# Questions at the helical face of an ester cyclase binder

Target, a bacterial ester cyclase (the sequence may be one domain of it): MTGTEVSGHDEAEALKSVVRRNTEQVQGQGDFALFEELFADDFVDHTPQPGTTPDKAGVLVLYKRLRGAFPDFRPEIHWQTVDAGIVTTFKTYHGTHLGEFLGIAATGRVIQFETVDAMRVRDGRITDHWGVANLYSVLQQLGQLPNP
Starting binder, a 93-residue minibinder: GKVSPEEVEAIIKEAEKLKKDPKAVKKLIKIAKKMLKKTDRPRIKRLLERLLKALEKLEKFIEENGDKAKEAMERVGSFVQKIAKKILEELKQ

Computed backbone of the complex, before any changes:
């Protein structure tokens, strides 16, 4: 075993840690002081959610919408990979639908849906985001889709 | 700060009642608001704010939807217990 292998592992874990802290502490726990620390001022969202801007302010709007619709919002990380400074995270979002989401008034239903995101991390800060969410499953769970 | 473990344990007990009795939601909100005014510890304050927000949204949902709130009551009750246990852990530090 060489010091280079240990150093590379530690670097990858440090990158994963930035994204994990955002997912668990900012999104999950509402630590928006940490949000300001973790996101670069020139951050770009390459796949912004409908009704948000492709910048740091847009991410904040999205996180507050999620937590408002699901006051018990809980992200559950399943795995992460790192390549070229980009952390990919597969996770499930959990919540009880107690506020407006996707134009749908509170239903009281318990939901869960998968997301995959990729975040570039530079100098301990998130600079870019790409992501997808299983919103079709959300619509099914909220009773918004007809029988096939 | 001034929040005691006994007060937090009372929340856990009342949250169990909430799973079956919607009347518990108003009592929990009152208790949480009182505890929020007493504490000067930022982490406990944030946890109480989370718990209170969930209870207030549940209260509104119960008022508007009655019998349809059963599942939401069970989940929020469990969530409040989870948050209260985190407050207990924080008090040990």
């Amino acid at each position: 075993m060489t010091g280079t292998e240990v150093s590379g592992h530690d670097e990858a874990e440090a990158l994963k840690s930035v994204v994990r802290r955002n997912t668990e502490q900012v999104q999950g726990q509402g630590d928006f002081a940490l949000f300001e620390e973790l996101f670069a001022d020139d951050f770009v969202d390459h796949t912004p959610q409908p009704g948000t801007t492709p910048d740091k302010a847009g991410v904040l709007v999205l996180y507050k919408r999620l937590r408002g619709a699901f006051p018990d919002f809980r992200p559950e990380i399943h795995w992460q990979t790192v390549d070229a400074g980009i952390v990919t995270t597969f996770k499930t979002y959990h919540g009880t639908h107690l506020g407006e989401f996707l134009g749908i008034a509170a239903t009281g239903r318990v939901i869960q849906f998968e997301t995959v995101d990729a975040m570039r991390v530079r100098d301990g800060r998130i600079t870019d985001h790409w992501g997808v969410a299983n919103l079709y499953s959300v619509l099914q769970q909220l009773g918004q889709l007809p029988n096939p | 700060g001034k929040v005691s473990p006994e007060e937090v344990e009372a929340i856990i007990k009342e949250a169990e009642k909430l799973k079956k009795d919607p009347k518990a939601v108003k009592k929990l909100i009152k208790i949480a608001k009182k505890m929020l005014k007493k504490t000067d510890r930022p982490r406990i304050k944030r946890l109480l704010e989370r718990l209170l927000k969930a209870l207030e949204k549940l209260e509104k949902f119960i008022e508007e939807n009655g019998d349809k709130a059963k599942e939401a009551m069970e989940r929020v009750g469990s969530f409040v217990q989870k948050i209260a246990k985190k407050i207990l852990e924080e008090l040990k530090q």

The site on the target mixes several characters. Leu98, Pro71, Phe73, Ala106 and Val110 offer nonpolar surface, Arg67, Arg74 and Arg109 bring positive charge, and Asp72 brings a negative one. Gly28, Gly68 and Gly108 leave backbone exposed.

The starting binder meets this site with two helices. On helix 3, the Arg50 side chain hydrogen-bonds to the backbone of target Gly28 and Phe73, Ala54 rests on Pro71, Lys57 hydrogen-bonds to the backbone of Gly68, and Phe61 covers Leu98, Ala106, Thr107 and Gly108. On helix 4, Glu71 and Arg75 lie against Val110, Phe79 meets Asp72, and Lys82 sits near Arg74, positive beside positive.

All structures and outcomes here are computed, not measured. Each mutant is compared with the reference, meaning the best design so far; the starting binder is the first reference.

## 1. F61Q with R75L

What happens when helix 3 takes the mutation F61Q and helix 4 takes R75L?

Prediction: this mutant is expected to be a far weaker binder, and the reference stays. Phe61 covers target Leu98 and its neighbours, while Arg75 touches Val110. For the mutant, the model settles on no reliable placement, so its new contacts cannot be read. Swapping an aromatic ring for a polar amide on nonpolar Leu98 may contribute, but the two mutations are not separated.

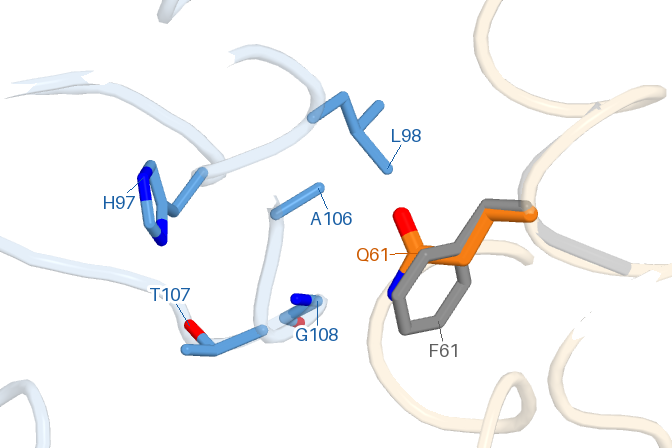
F61Q laid onto the earlier design's pose, with the old side chain gray, the new one orange and target residues blue, including Leu98, Ala106, Thr107 and Gly108. Dashes in these pictures mark polar contacts in a single prediction; the discussion ignores those that don't recur across predictions.

## 2. M35L

Does the mutation M35L, on helix 2, change the outlook?

Prediction: no clear difference from the reference, which is kept. Neither Met35 nor Leu35 has a steady contact with the target. Exchanging one nonpolar side chain for another of similar size, away from the interface, plausibly leaves binding alone.

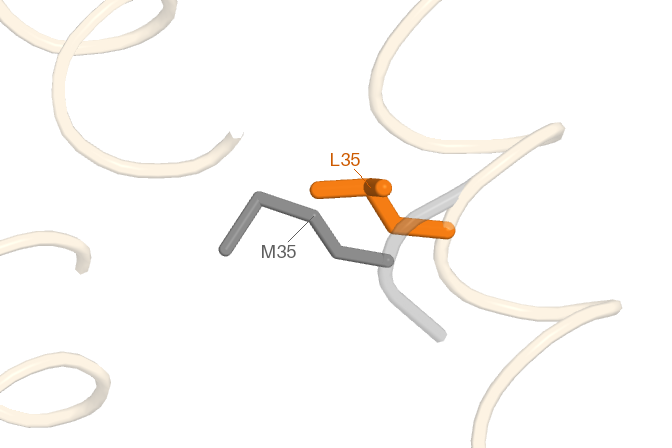
M35L on helix 2, where no target residue is close enough to be drawn.

## 3. R50Q

How does the reference compare with a mutant carrying R50Q on helix 3?

Prediction: the mutation is tolerated, ranking level with the reference, which does not change. Arg50 hydrogen-bonds to the backbone of target Gly28 and Phe73 but sits near the positive Arg67. Gln50 makes only faint contact with Gly28, Gln29 and Arg67. Meanwhile binder Arg46 gains a salt bridge with target Asp31, which may offset the lost hydrogen bonds.

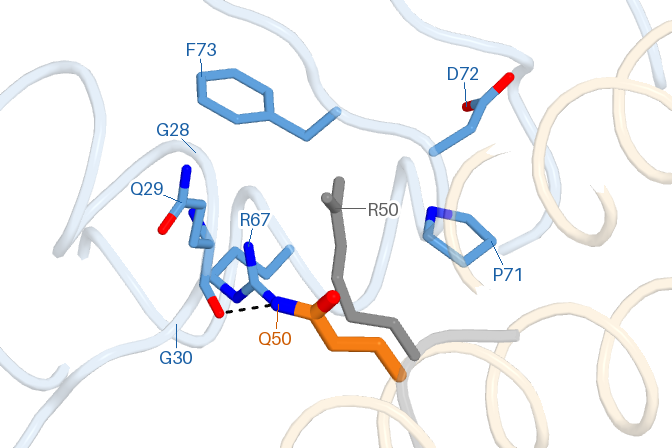
R50Q beside target Gly28, Arg67, Pro71, Asp72 and Phe73.

## 4. V76I

What does one extra carbon do on helix 4, in the mutation V76I?

Prediction: the mutant comes out ahead and becomes the new reference, so Ile76 is carried forward. Val76 only grazes target Leu98, whereas Ile76 rests firmly against both Leu98 and Asp72. The likely reason is size: the longer nonpolar side chain fills more of the space beside Leu98.

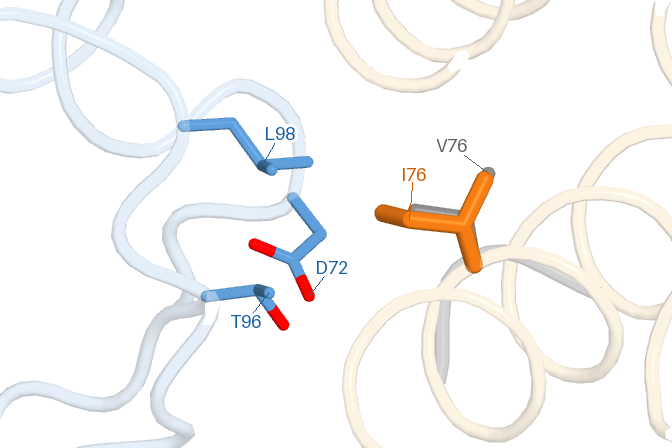
V76I beside target Asp72, Thr96 and Leu98.

## 5. I76A

And if the same position is cut back, with I76A?

Prediction: the mutation is strongly damaging, and the reference keeps Ile76. The contacts with target Asp72 and Leu98 vanish, and Ala76 has no steady contact in their place. Alanine is probably too small to cover this nonpolar patch.

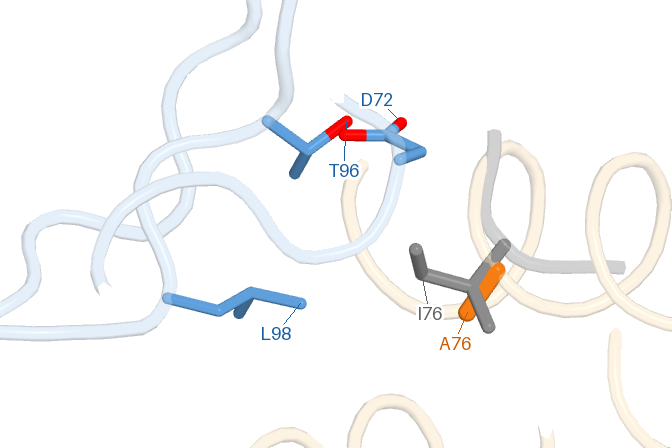
I76A beside target Asp72, Thr96 and Leu98.

## 6. K57V with R75F

Can both helices take a more nonpolar side chain, K57V on helix 3 and R75F on helix 4?

Prediction: by the model, this mutant is much less likely to bind, so the reference stands. Val57 still touches target Pro71 and Leu98, but it loses the side-chain hydrogen bond to the backbone of Gly68, which valine cannot make. Phe75 lies against Val110, as Arg75 does. The lost hydrogen bond is a plausible cause, though the pair leaves each share unknown.

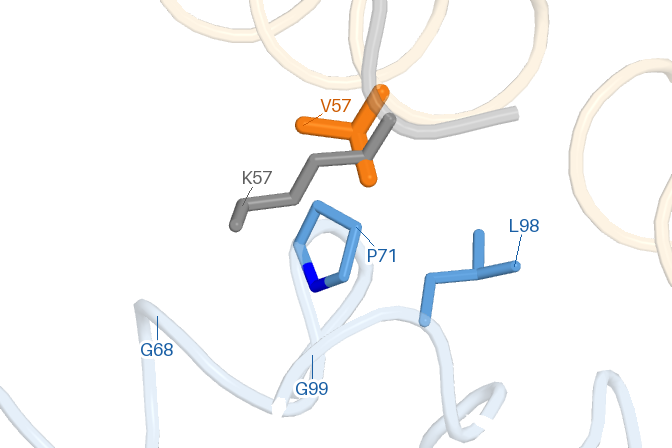
K57V beside target Gly68, Pro71, Leu98 and Gly99.

## 7. F61Y

What if Phe61 keeps its ring and gains a hydroxyl, as in F61Y?

Prediction: the mutant falls far behind, and the reference is unchanged. Yet Tyr61 keeps every contact of Phe61, with target Leu98, Ala106, Thr107 and Gly108, and adds a hydrogen bond to the backbone of Thr107. The listed contacts do not explain the drop. A cost for placing a polar hydroxyl in this largely nonpolar spot is possible, but only a guess.

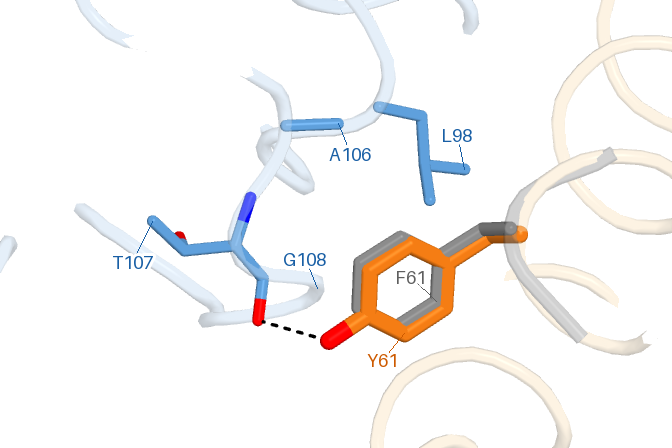
F61Y beside target Leu98, Ala106, Thr107 and Gly108.

## 8. K53D with R75H

How does the reference fare against K53D on helix 3 combined with R75H on helix 4?

Prediction: the pair is advantageous, and this mutant becomes the reference, carrying Asp53 and His75 alongside Ile76. Lys53 grazes target Arg67 and Gly68; Asp53 grazes Pro71 instead. His75 keeps the contact with Val110. Lys57 no longer rests on Gly68, though its hydrogen bond there remains. Removing a positive charge near Arg67 may help, but the gain belongs to the pair.

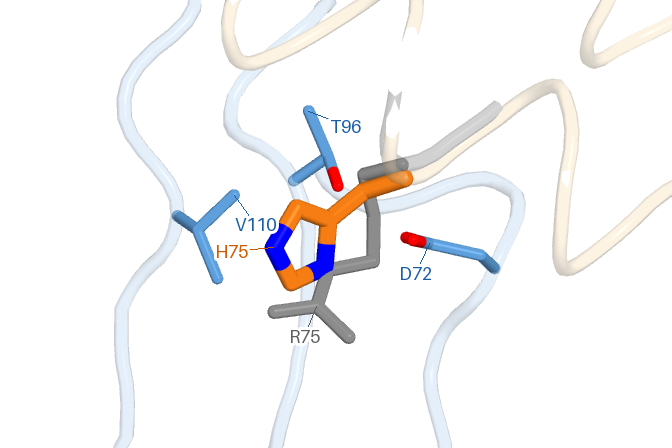
R75H beside target Asp72, Thr96 and Val110.

## 9. F79K

Could a positive side chain serve near target Asp72, through F79K on helix 4?

Prediction: the mutation is severely damaging, and the reference remains. Lys79 still lies against Asp72, so opposite charges alone do not rescue it. Elsewhere, Arg50 loses its hydrogen bond to the backbone of Pro71, and Lys82 moves away from Arg74. Losing the large aromatic ring is the likeliest reason.

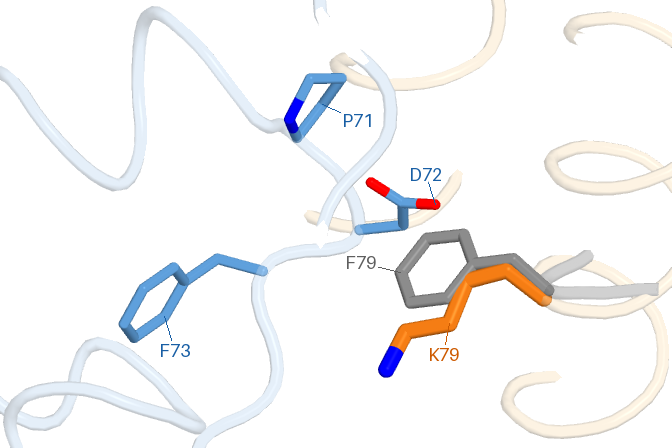
F79K beside target Pro71, Asp72 and Phe73.

## 10. K57Q with H75R

What follows from K57Q on helix 3 together with H75R, which restores the starting arginine on helix 4?

Prediction: this mutant is expected to be a weaker binder, and the reference holds. Gln57 keeps the hydrogen bond to the backbone of target Gly68 and the contact with Pro71, and adds Leu98. Arg75 still touches Val110. The one listed loss is binder Ala72's contact with Gly108, which hardly accounts for the result, and neither mutation can be blamed alone.

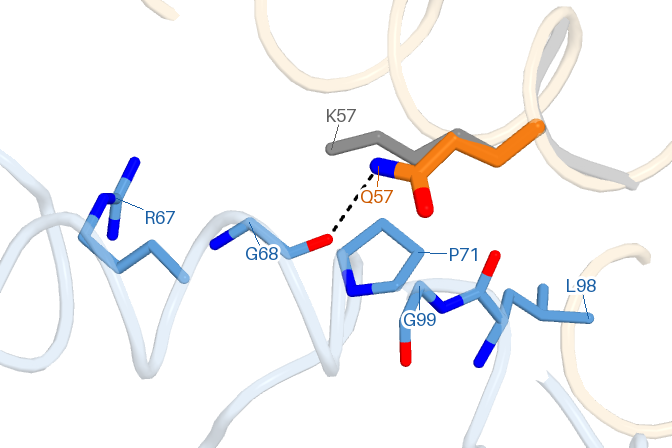
K57Q beside target Arg67, Gly68, Pro71, Leu98 and Gly99.

## 11. F61Q with E71D

Now F61Q returns, this time with E71D on helix 4: where does the mutant land?

Prediction: it comes out behind, and the reference stays. Gln61 touches target Leu98, Ala106 and Gly108 but loses Thr107, and the shorter Asp71 only just reaches Val110. Lys57 gains Leu98, while Ala54 lets go of Pro71. A polar amide on nonpolar surface is a reasonable suspect, but E71D changes alongside it.

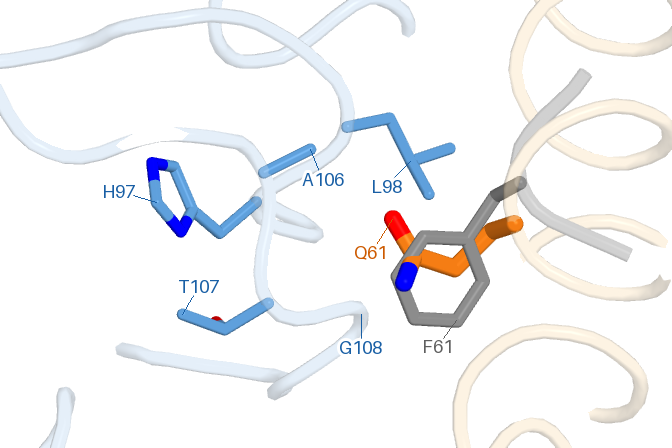
F61Q beside target His97, Leu98, Ala106, Thr107 and Gly108.

## 12. L58M with F61L

Can two helix 3 positions trade one nonpolar side chain for another, with L58M and F61L?

Prediction: the pair is tolerated, with no clear change, and the reference is kept. Met58 grazes target Leu98 just as Leu58 does. Leu61 holds Leu98 and Gly108 but gives up Ala106 and Thr107. New contacts from Lys57 to Leu98 and from Phe79 to Pro71 may compensate, and the surface stays nonpolar.

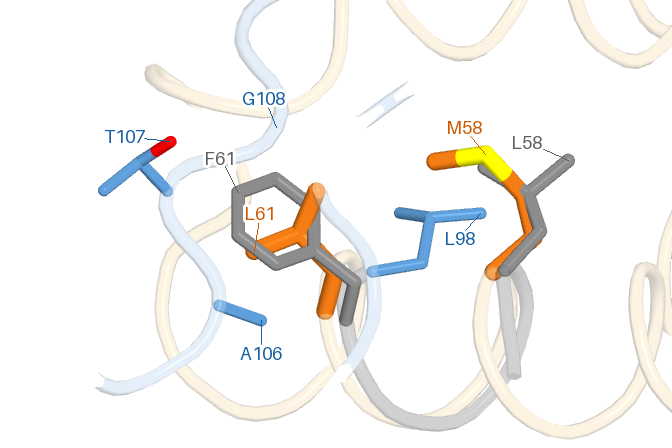
F61L and L58M beside target Leu98, Ala106, Thr107 and Gly108.

## 13. E71D

What does E71D do by itself?

Prediction: the mutant is about as likely to bind as the reference, which does not change. Asp71 keeps the negative charge but is one carbon shorter, so its contact with target Val110 thins. That contact seems to matter little. It also suggests that F61Q carries most of the loss seen when the two are combined.

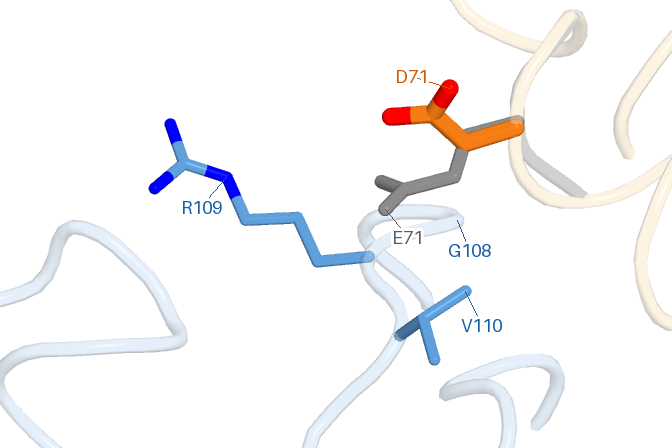
E71D beside target Gly108, Arg109 and Val110.

## 14. F61L with E71Q

Does F61L behave differently when E71Q accompanies it?

Prediction: the two mutations together are tolerated, level with the reference, which stays. Leu61 touches only target Leu98 of the four residues Phe61 covers. Gln71 stays against Val110 and adds a side-chain hydrogen bond to its backbone. That bond may balance the thinner cover from leucine.

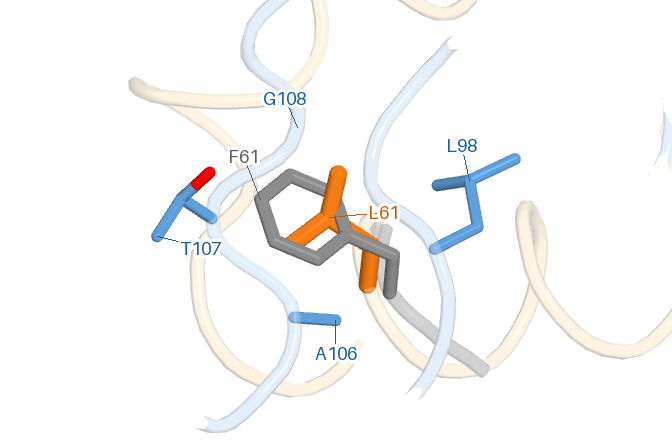
F61L beside target Leu98, Ala106, Thr107 and Gly108.

## 15. L58W with E71F

What if both helices take a large aromatic side chain, through L58W and E71F?

Prediction: the mutant is much less likely to bind, by the model, and the reference is retained. Trp58 gains a fuller contact with target Leu98, but Phe71 only grazes Val110. Around them, Arg50 loses its hydrogen bond to the Pro71 backbone, Ala72 loses Gly108, and Ile76 trades Asp72 for Thr96. The added bulk may push neighbours out of place; which ring does so is unresolved.

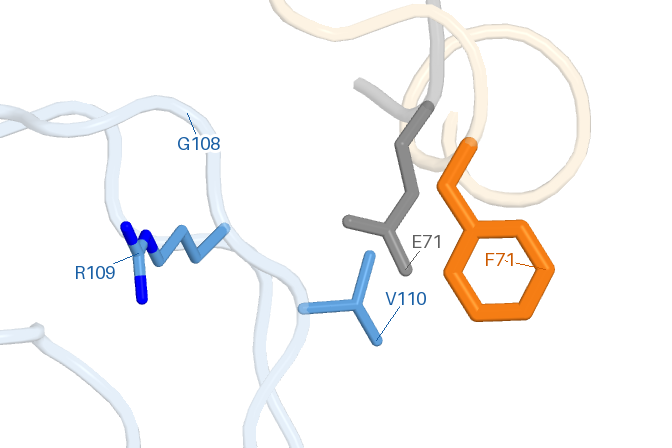
E71F beside target Gly108, Arg109 and Val110.

## The final design

The last reference is the overall best: the starting binder plus V76I, K53D and R75H. It is expected to be a far stronger binder than the start.

Final binder: GKVSPEEVEAIIKEAEKLKKDPKAVKKLIKIAKKMLKKTDRPRIKRLLERLLDALEKLEKFIEENGDKAKEAMEHIGSFVQKIAKKILEELKQ

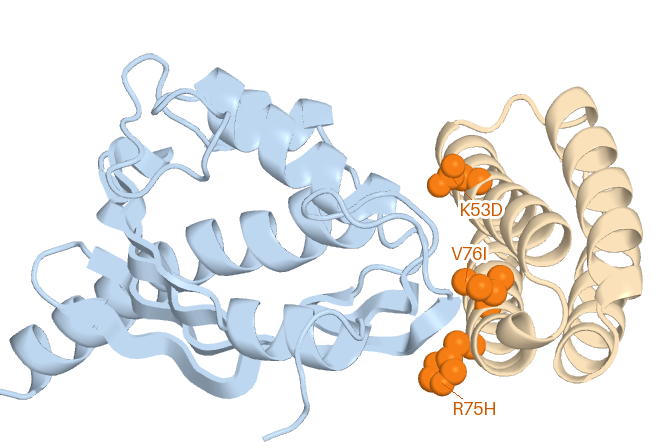
The whole final complex, with the target pale blue, the binder pale orange, and the side chains that differ from the start as orange spheres.

## What does this target want from a binder?

The predictions favor a nonpolar core facing target Leu98 and its surroundings. Position 76 wants a branched side chain of full size: isoleucine ranks above valine, and alanine fails badly. Position 61 wants a purely nonpolar one. Phenylalanine serves, leucine is tolerated in two pairs, tyrosine falls far behind on its own, and glutamine loses in both its pairs. Position 79, beside Asp72, favors phenylalanine over lysine, despite the attraction of opposite charges.

Around that core, the demands are looser or less certain. Lysine at 57 hydrogen-bonds to the Gly68 backbone, and both replacements lose, though always with a second mutation present. Arg50 makes several backbone hydrogen bonds, yet glutamine is tolerated there. Position 71 accepts glutamate or aspartate, and glutamine in a pair; phenylalanine appears only in a failing pair. Asp53 and His75 are favored together, with their separate shares unknown.

What to avoid, then, is polar groups at 61, lost bulk at 76 and a lysine in place of the ring at 79. Large aromatics at 58 and 71 together also look unwise. A longer list of contacts is no guarantee: F61Y keeps them all, adds one, and still ranks far worse.